Nanobody substitutions at a helical face of a Nitrosopumilales protein

A helical surface that mixes hydrophobic, polar and charged side chains poses a problem of balance: a binder must cover the nonpolar groups without leaving buried polar groups unpaired. The target here, a four helix bundle protein from Nitrosopumilales, presented such a surface to a nanobody (VHH).

Target sequence: MTVTKIAKLPVFLNKIIDDITVIALSSQMLELRFKKSLDDETKVYFQQIRNRCNVISKNIYENADKFPSRH

Starting nanobody: QVQLVESGGGLVQAGGSLRLSCAASGFIFSITVMAWFRRAPGKEREFVAAIHLRGGIPFYTDSVKGRFTISRDHAKNTVSLQMNSLRPEDTAVYYCAAVKGLRELDSEDNYWGQGTRVTVSA

Co-folded model of the target and the binder:
Amino acid sequence: MTVTKIAKLPVFLNKIIDDITVIALSSQMLELRFKKSLDDETKVYFQQIRNRCNVISKNIYENADKFPSRH
Amino acid sequence: QVQLVESGGGLVQAGGSLRLSCAASGFIFSITVMAWFRRAPGKEREFVAAIHLRGGIPFYTDSVKGRFTISRDHAKNTVSLQMNSLRPEDTAVYYCAAVKGLRELDSEDNYWGQGTRVTVSA
């Protein structure tokens, strides 16, 4: 969650975080685009995608010190 | 803290153009995405455009795609919204938002500007 952890990630982890961010944004764009036609089950799938992206991001930051840094 | 100040709003005739700017100050490392929202009179705030700051990847709502361009200035902490081919339905107060982490674009916990008014006359 903290800004400091973002600044200290190795380059390859920053690339992974960037891709995860785009996946989460793309999921939100699709949700907004079809919002009025979404049923409850489909809304759950969009929420799951976003939640999984958050979990991956948290895991990366919580384990960042276990990887060699190549800034 | 991040503080956001929008500018560039005004009155323009349909078919015209405006360029909005959003200046961000404070700790910007925690911000991964910046976005524009708008609120027309009597309506709820709606998403307009977003940009992934590191990669420069833009996202747009369908009604503005091809007419609006979101961009960032690498030398300054600013994000701009170039609005071309304006229509009366684009009339709204436009808000800049800075998204913390992977939060929802419209989250109340994001950083929000005060807004800049855009009026498009027929």
């Amino acid at each position: 969650m903290t800004v400091t952890k973002i600044a200290k990630l190795p380059v390859f982890l920053n690339k992974i975080i960037d891709d995860i961010t785009v996946i989460a944004l793309s999921s939100q764009m699709l949700e907004l685009r079809f919002k009025k036609s979404l049923d409850d089950e489909t809304k759950v799938y969009f929420q799951q995608i976003r939640n999984r992206c958050n979990v991956i991001s948290k895991n990366i930051y919580e384990n960042a010190d276990k990887f060699p840094s190549r800034h | 803290q991040v503080q956001l100040v929008e500018s560039g709003g005004g009155l323009v005739q349909a078919g015209g153009s405006l360029r909005l700017s959003c200046a961000a100050s404070g700790f910007i490392f925690s911000i991964t995405v910046m976005a524009w929202f708008r609120r027309a009179p009597g309506k709820e705030r709606e998403f307009v455009a977003a940009i992934h700051l590191r990669g420069g990847i833009p996202f747009y709502t369908d009604s503005v795609k091809g007419r609006f361009t979101i961009s960032r200035d690498h030398a300054k902490n600013t994000v701009s919204l170039q609005m071309n081919s304006l229509r009366p339905e684009d009339t709204a107060v436009y808000y800049c938002a800075a998204v913390k982490g992977l939060r929802e674009l419209d989250s109340e916990d994001n950083y929000w500007g005060q807004g800049t008014r855009v009026t498009v006359s027929a």

Residues are numbered sequentially along each chain, not by an antibody scheme, and all substitutions were in the binder. Nothing was measured: the structures were predicted, and each effect came from comparing the computed interfaces.

Trial 1. F29->L/L102->Q altered a CDR1 ring that lay against target V3 and a CDR3 leucine that touched target T21, C53 and N54. Predicted binding was essentially unchanged, and the starting design was retained. L29 had no stable contact, while Q102 added packing against target I20 and A24 and hydrogen bonds to T21 and S57. These bonds may only have repaid the cost of desolvating the amide.

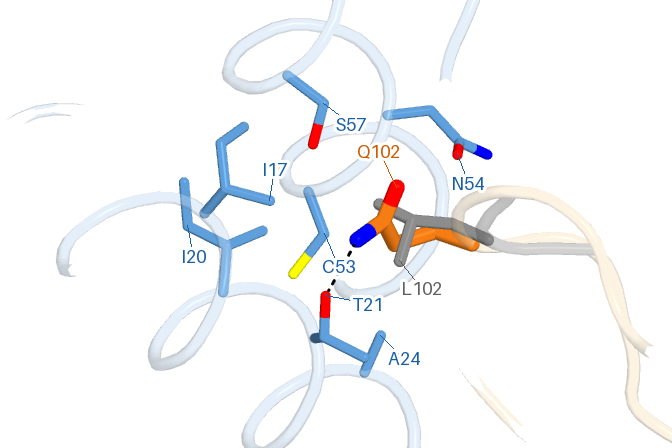
L102->Q, with the old side chain in gray, the new one in orange and target residues, including T21, C53 and S57, in blue. Dashes in these pictures mark polar contacts in a single prediction; the description keeps to bonds found in a majority of the models.

Trial 2. F59->Y added a hydroxyl to the CDR2 ring resting on target L25, S26 and M29. The variant was predicted to bind about as tightly and was not kept. In a shifted pose, Y59 held L25 and M29 but not S26, and binder F29 left target V3. The ring apparently preserved the main hydrophobic contact.

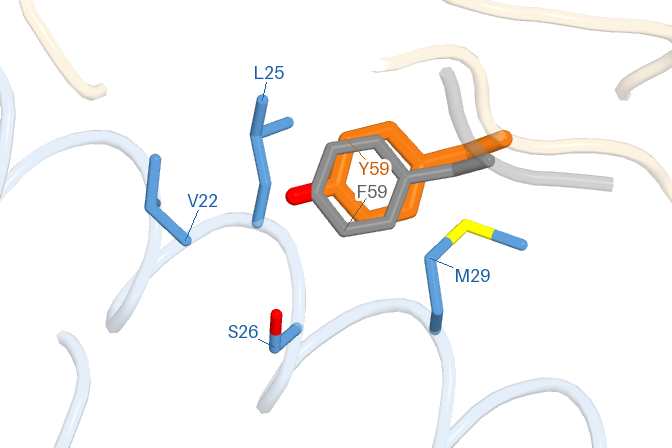
F59->Y beside target L25, S26 and M29.

Trial 3. E104->R reversed the charge of a CDR3 residue that formed a salt bridge with target R50. This variant was predicted to bind more tightly and became the best design so far. R104 paired with target E31 and packed against Q28 and R50, although binder F29 lost target V3. The new pairing and packing probably outweighed repulsion from R50.

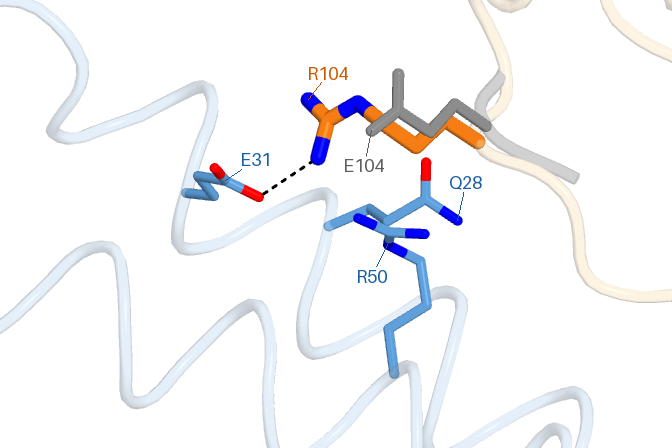
E104->R with target Q28, E31 and R50.

Trial 4. H52->R replaced a CDR2 histidine in contact with target D18 and T21. Weaker binding was predicted, so histidine stayed. R52 lay against target V22 and L25 instead of pairing with D18, and binder L105 gained packing against target Q28. A long, charged side chain may have suited those hydrophobic neighbours poorly.

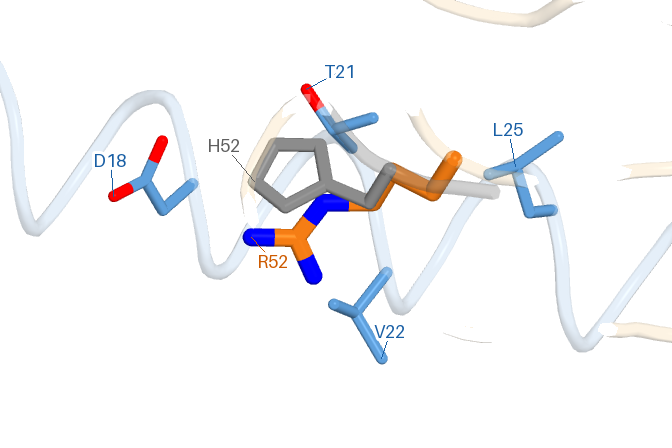
H52->R among target D18, T21, V22 and L25.

Trial 5. T32->S/L102->F/R104->P changed a threonine that grazed target T21, the leucine against T21, C53 and N54, and the arginine paired with E31. The combination was predicted to bind more weakly and was dropped. S32 remained marginal and F102 extended to target I20, A24 and S57, but P104 only brushed Q28 and R50. The lost salt bridge or a proline-constrained loop could have been responsible, although neither was isolated.

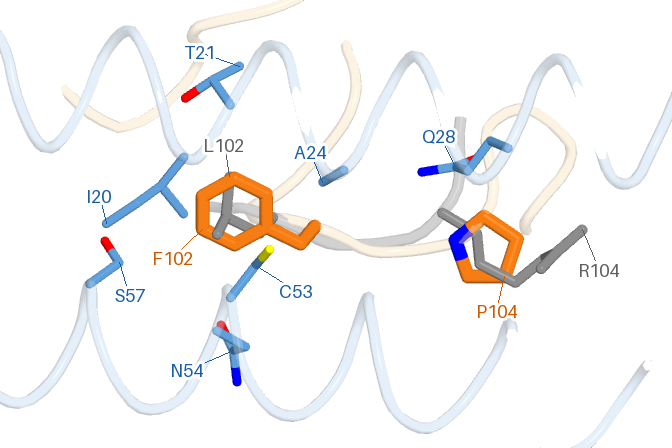
L102->F/R104->P near target T21, Q28, C53 and S57.

Trial 6. F59->Q/R104->D put an amide in place of the ring on target L25 and M29, and an acid in place of the partner of target E31. Predicted binding was far weaker, and neither substitution was kept. The binder could not be placed reliably, leaving its contacts unknown. Loss of hydrophobic cover and repulsion from E31 were both plausible causes.

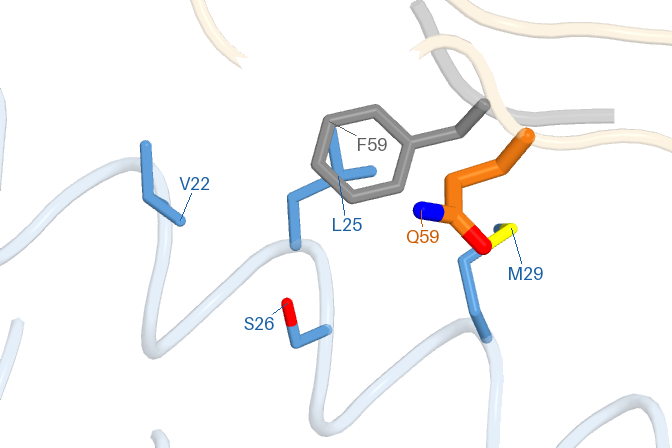
F59->Q with target V22, L25, S26 and M29.

Trial 7. G26->T/R54->N/F59->V affected a glycine without lasting contacts, an arginine that touched target N14 and paired with D18, and the ring over target L25 and M29. This design was predicted to bind much more weakly and was set aside. No dependable binding geometry emerged. Removing a salt bridge while shrinking a hydrophobic side chain may have undermined CDR2 at both sites.

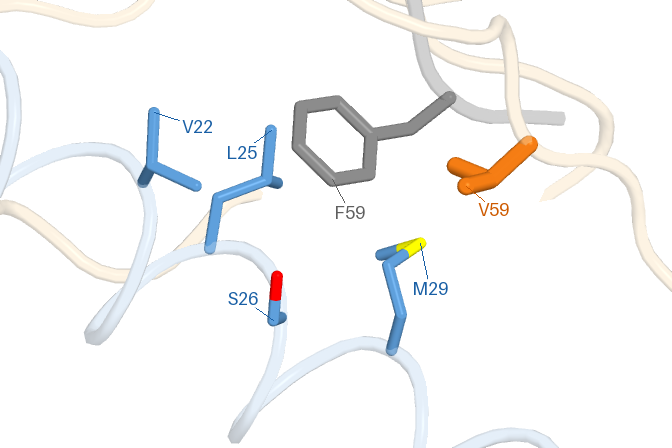
F59->V alongside target L25, S26 and M29.

Trial 8. F29->Y/K100->R modified a ring that now only skimmed target A7 and a CDR3 lysine with no persistent target partner. The pair was predicted to bind more tightly, and both were carried forward. Neither new residue engaged the target steadily, although binder L105 gained packing against target Q28. Direct contacts did not explain the improvement.

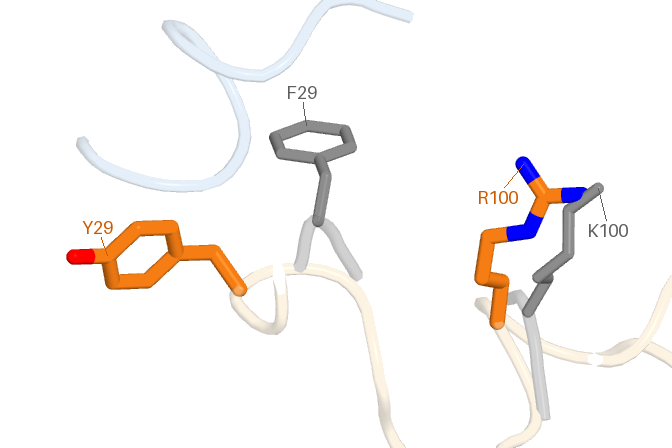
F29->Y/K100->R, with the old binder laid onto the new pose and no target residue near enough to draw.

Trial 9. F27->V/R54->T/L105->Y replaced a ring on target V3, the arginine paired with D18, and a leucine that lay against L25 and Q28 and bonded to Q28 through its backbone. Much weaker binding was predicted, leaving the best design so far unchanged. The pose was too uncertain to assign contacts. As in trial 7, R54 had been removed, but crowding by tyrosine or loss of F27 could also have mattered.

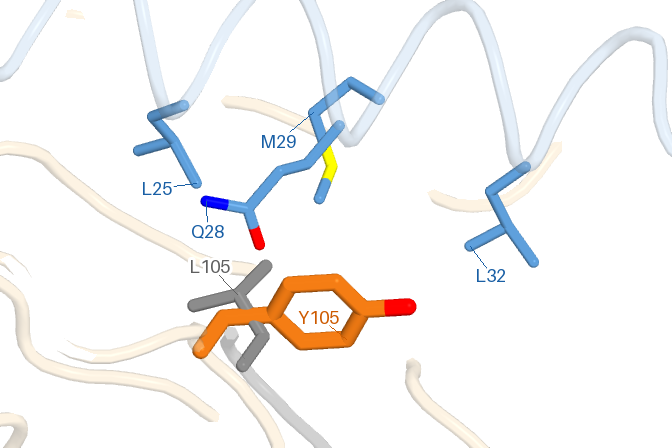
L105->Y beside target L25, Q28, M29 and L32.

Trial 10. L102->A shortened the side chain touching target T21, C53 and N54. The variant was predicted to bind more weakly, and leucine was retained. A102 reached only C53, and binder R104 and L105 lost their packing against target Q28, while Y29 and S30 met target Y61. In this background, the CDR1 gains apparently did not offset looser CDR3 packing.

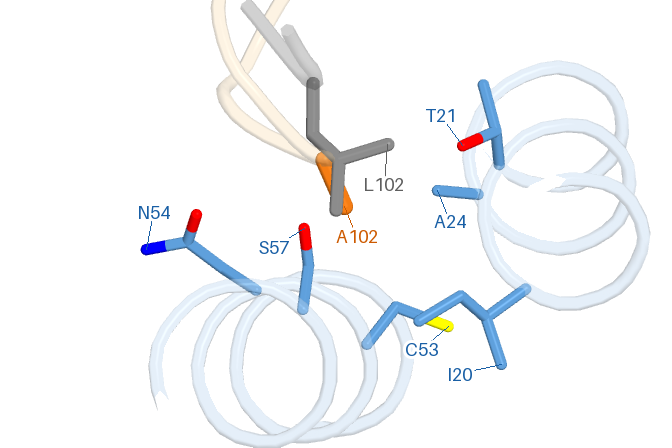
L102->A facing target T21, C53 and N54.

Trial 11. F59->M/R104->K/D106->I exchanged the ring on target L25 and M29, the arginine paired with E31, and an aspartate at the fringe of Q28. Binding was predicted to be far weaker, and the set was discarded. No trustworthy pose was obtained. Every variant lacking an aromatic residue at binder position 59 had fared similarly, suggesting a need for the ring, though each carried other substitutions.

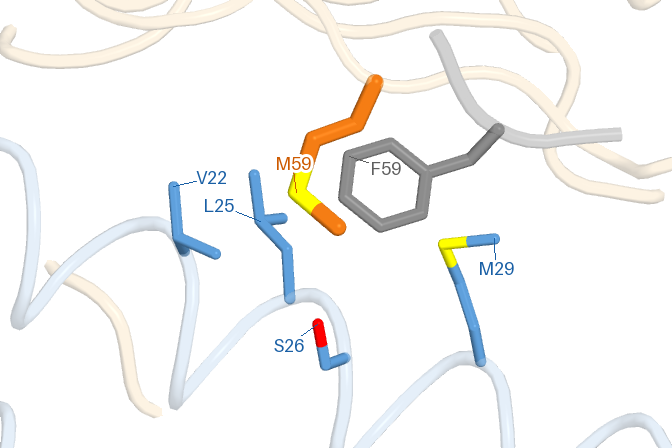
F59->M near target V22, L25 and M29.

Trial 12. G55->Y placed a large side chain at a CDR2 position that had no stable target contact. The result was predicted to bind more tightly and became the best design so far. Y55 packed against target D18, D19 and V22 and hydrogen-bonded to D19. Binder H52 also gained a hydrogen bond to target D18, and L102 reached target S57. Tyrosine probably suited this mixed patch by offering both a nonpolar ring and a hydrogen-bond donor.

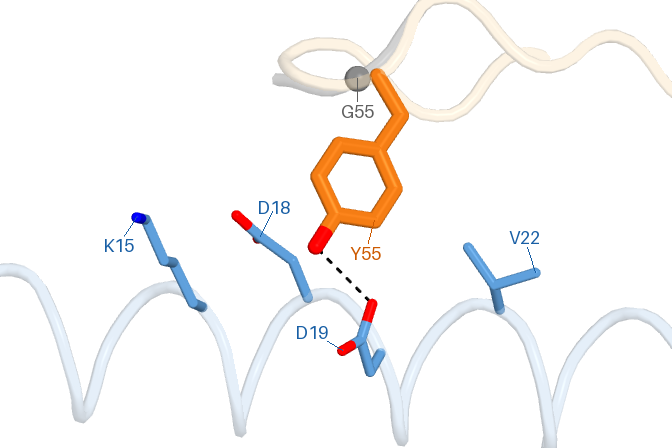
G55->Y with target K15, D18, D19 and V22.

Trial 13. S30->G/R104->E removed a serine without a steady partner and the arginine that touched target Q28 and R50 and paired with E31. The prediction was for weaker binding, so neither was adopted. G30 made no lasting contact, and E104 formed a salt bridge with R50 without the arginine's packing. That loss was a plausible cause, consistent with trial 3, though glycine might also have loosened CDR1.

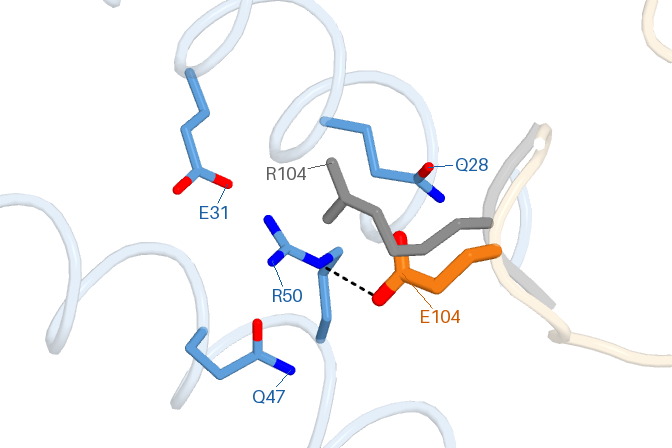
R104->E among target Q28, E31, Q47 and R50.

Trial 14. V33->T/L102->A/R104->E changed a valine on target L25, the leucine spanning I20, T21, C53, N54 and S57, and the arginine paired with E31. Together they were predicted to bind more tightly, and all were carried forward. T33 kept L25, and E104 both packed against and paired with target R50. A102 touched I20, T21 and C53, and binder S30 met target Y61. Backbone hydrogen bonds formed from binder A102 to target S57 and from binder G101 to target T21, while that from L105 to Q28 disappeared. CDR3 may have reseated, allowing previously unfavorable residues to work in combination.

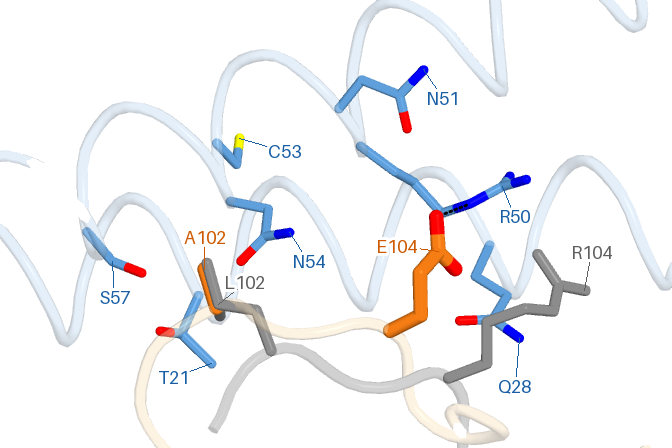
L102->A/R104->E near target T21, R50, C53 and S57.

Trial 15. F27->M substituted a flexible chain for the CDR1 ring now resting on target I6. Predicted binding was about the same, and phenylalanine stayed. M27 had no persistent contact, suggesting that the interaction with I6 contributed little.

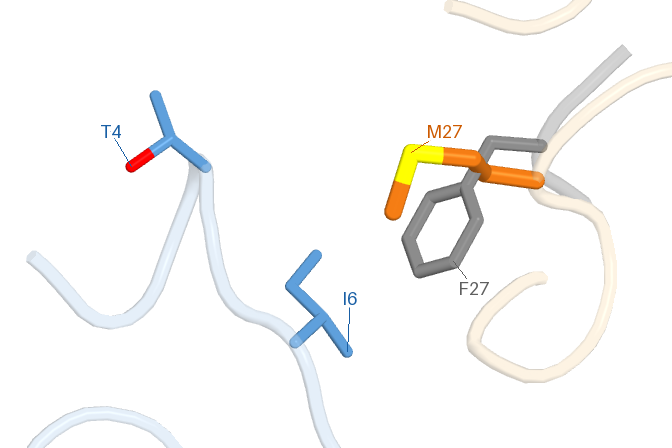
F27->M beside target T4 and I6.

Trial 16. A102->L restored leucine where alanine touched target I20, T21 and C53 and bonded to S57. This variant was predicted to bind more weakly, so alanine remained. L102 added target N54, and binder E104 and L105 gained contacts with target Q28. However, the backbone bonds to S57 and T21 were lost, as were CDR1 contacts with target I6 and Y61. Alanine probably let the backbone approach the target here, an advantage absent from the background of trial 10.

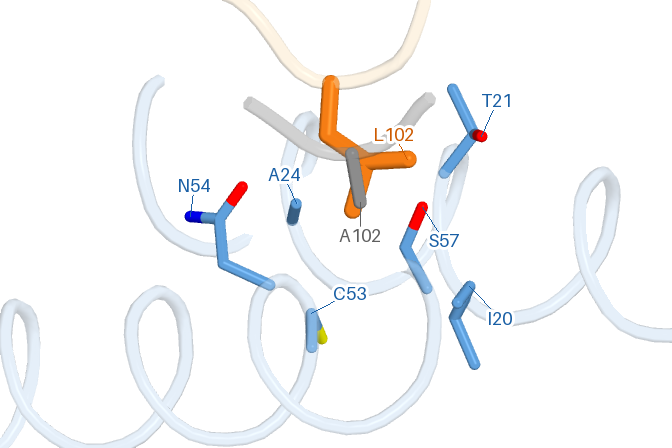
A102->L facing target I20, T21, C53, N54 and S57.

The best design overall was that of trial 14. It carried F29->Y/V33->T/G55->Y/K100->R/L102->A and was predicted, with a confidently modelled interface, to bind far more tightly than the starting nanobody.

Final nanobody: QVQLVESGGGLVQAGGSLRLSCAASGFIYSITTMAWFRRAPGKEREFVAAIHLRYGIPFYTDSVKGRFTISRDHAKNTVSLQMNSLRPEDTAVYYCAAVRGARELDSEDNYWGQGTRVTVSA

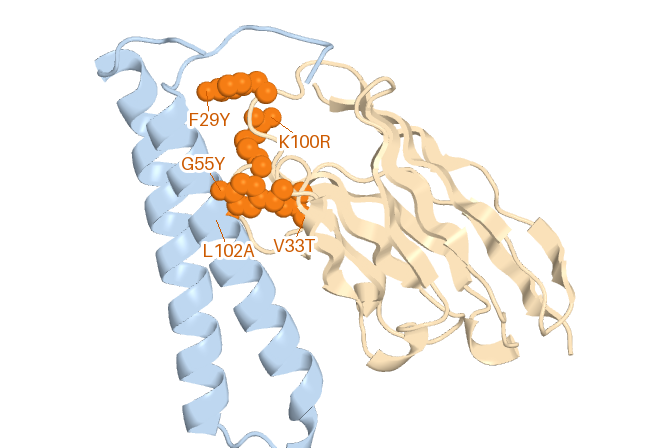
The final complex, with the target in pale blue, the binder in pale orange and side chains that differ from the start as orange spheres.

The predictions favored hydrophobic cover for target L25, M29 and L32, supplied by binder F47, L105 and an aromatic residue at 59, with T33 alongside. Around target D18 and D19, they favored histidine at 52, arginine at 54 and tyrosine at 55. Binder D62 and E104 supplied salt bridges to target R33 and R50. CDR3 preferences depended on context: leucine at 102 and arginine at 104 were favored in earlier backgrounds, but the best combination joined A102 with T33 and E104, with backbone hydrogen bonds to target T21 and S57.

The predictions disfavored arginine at binder position 52. They also disfavored variants that lost R54, lost the ring at 59 or placed proline at 104, although those changes were tested only together with others.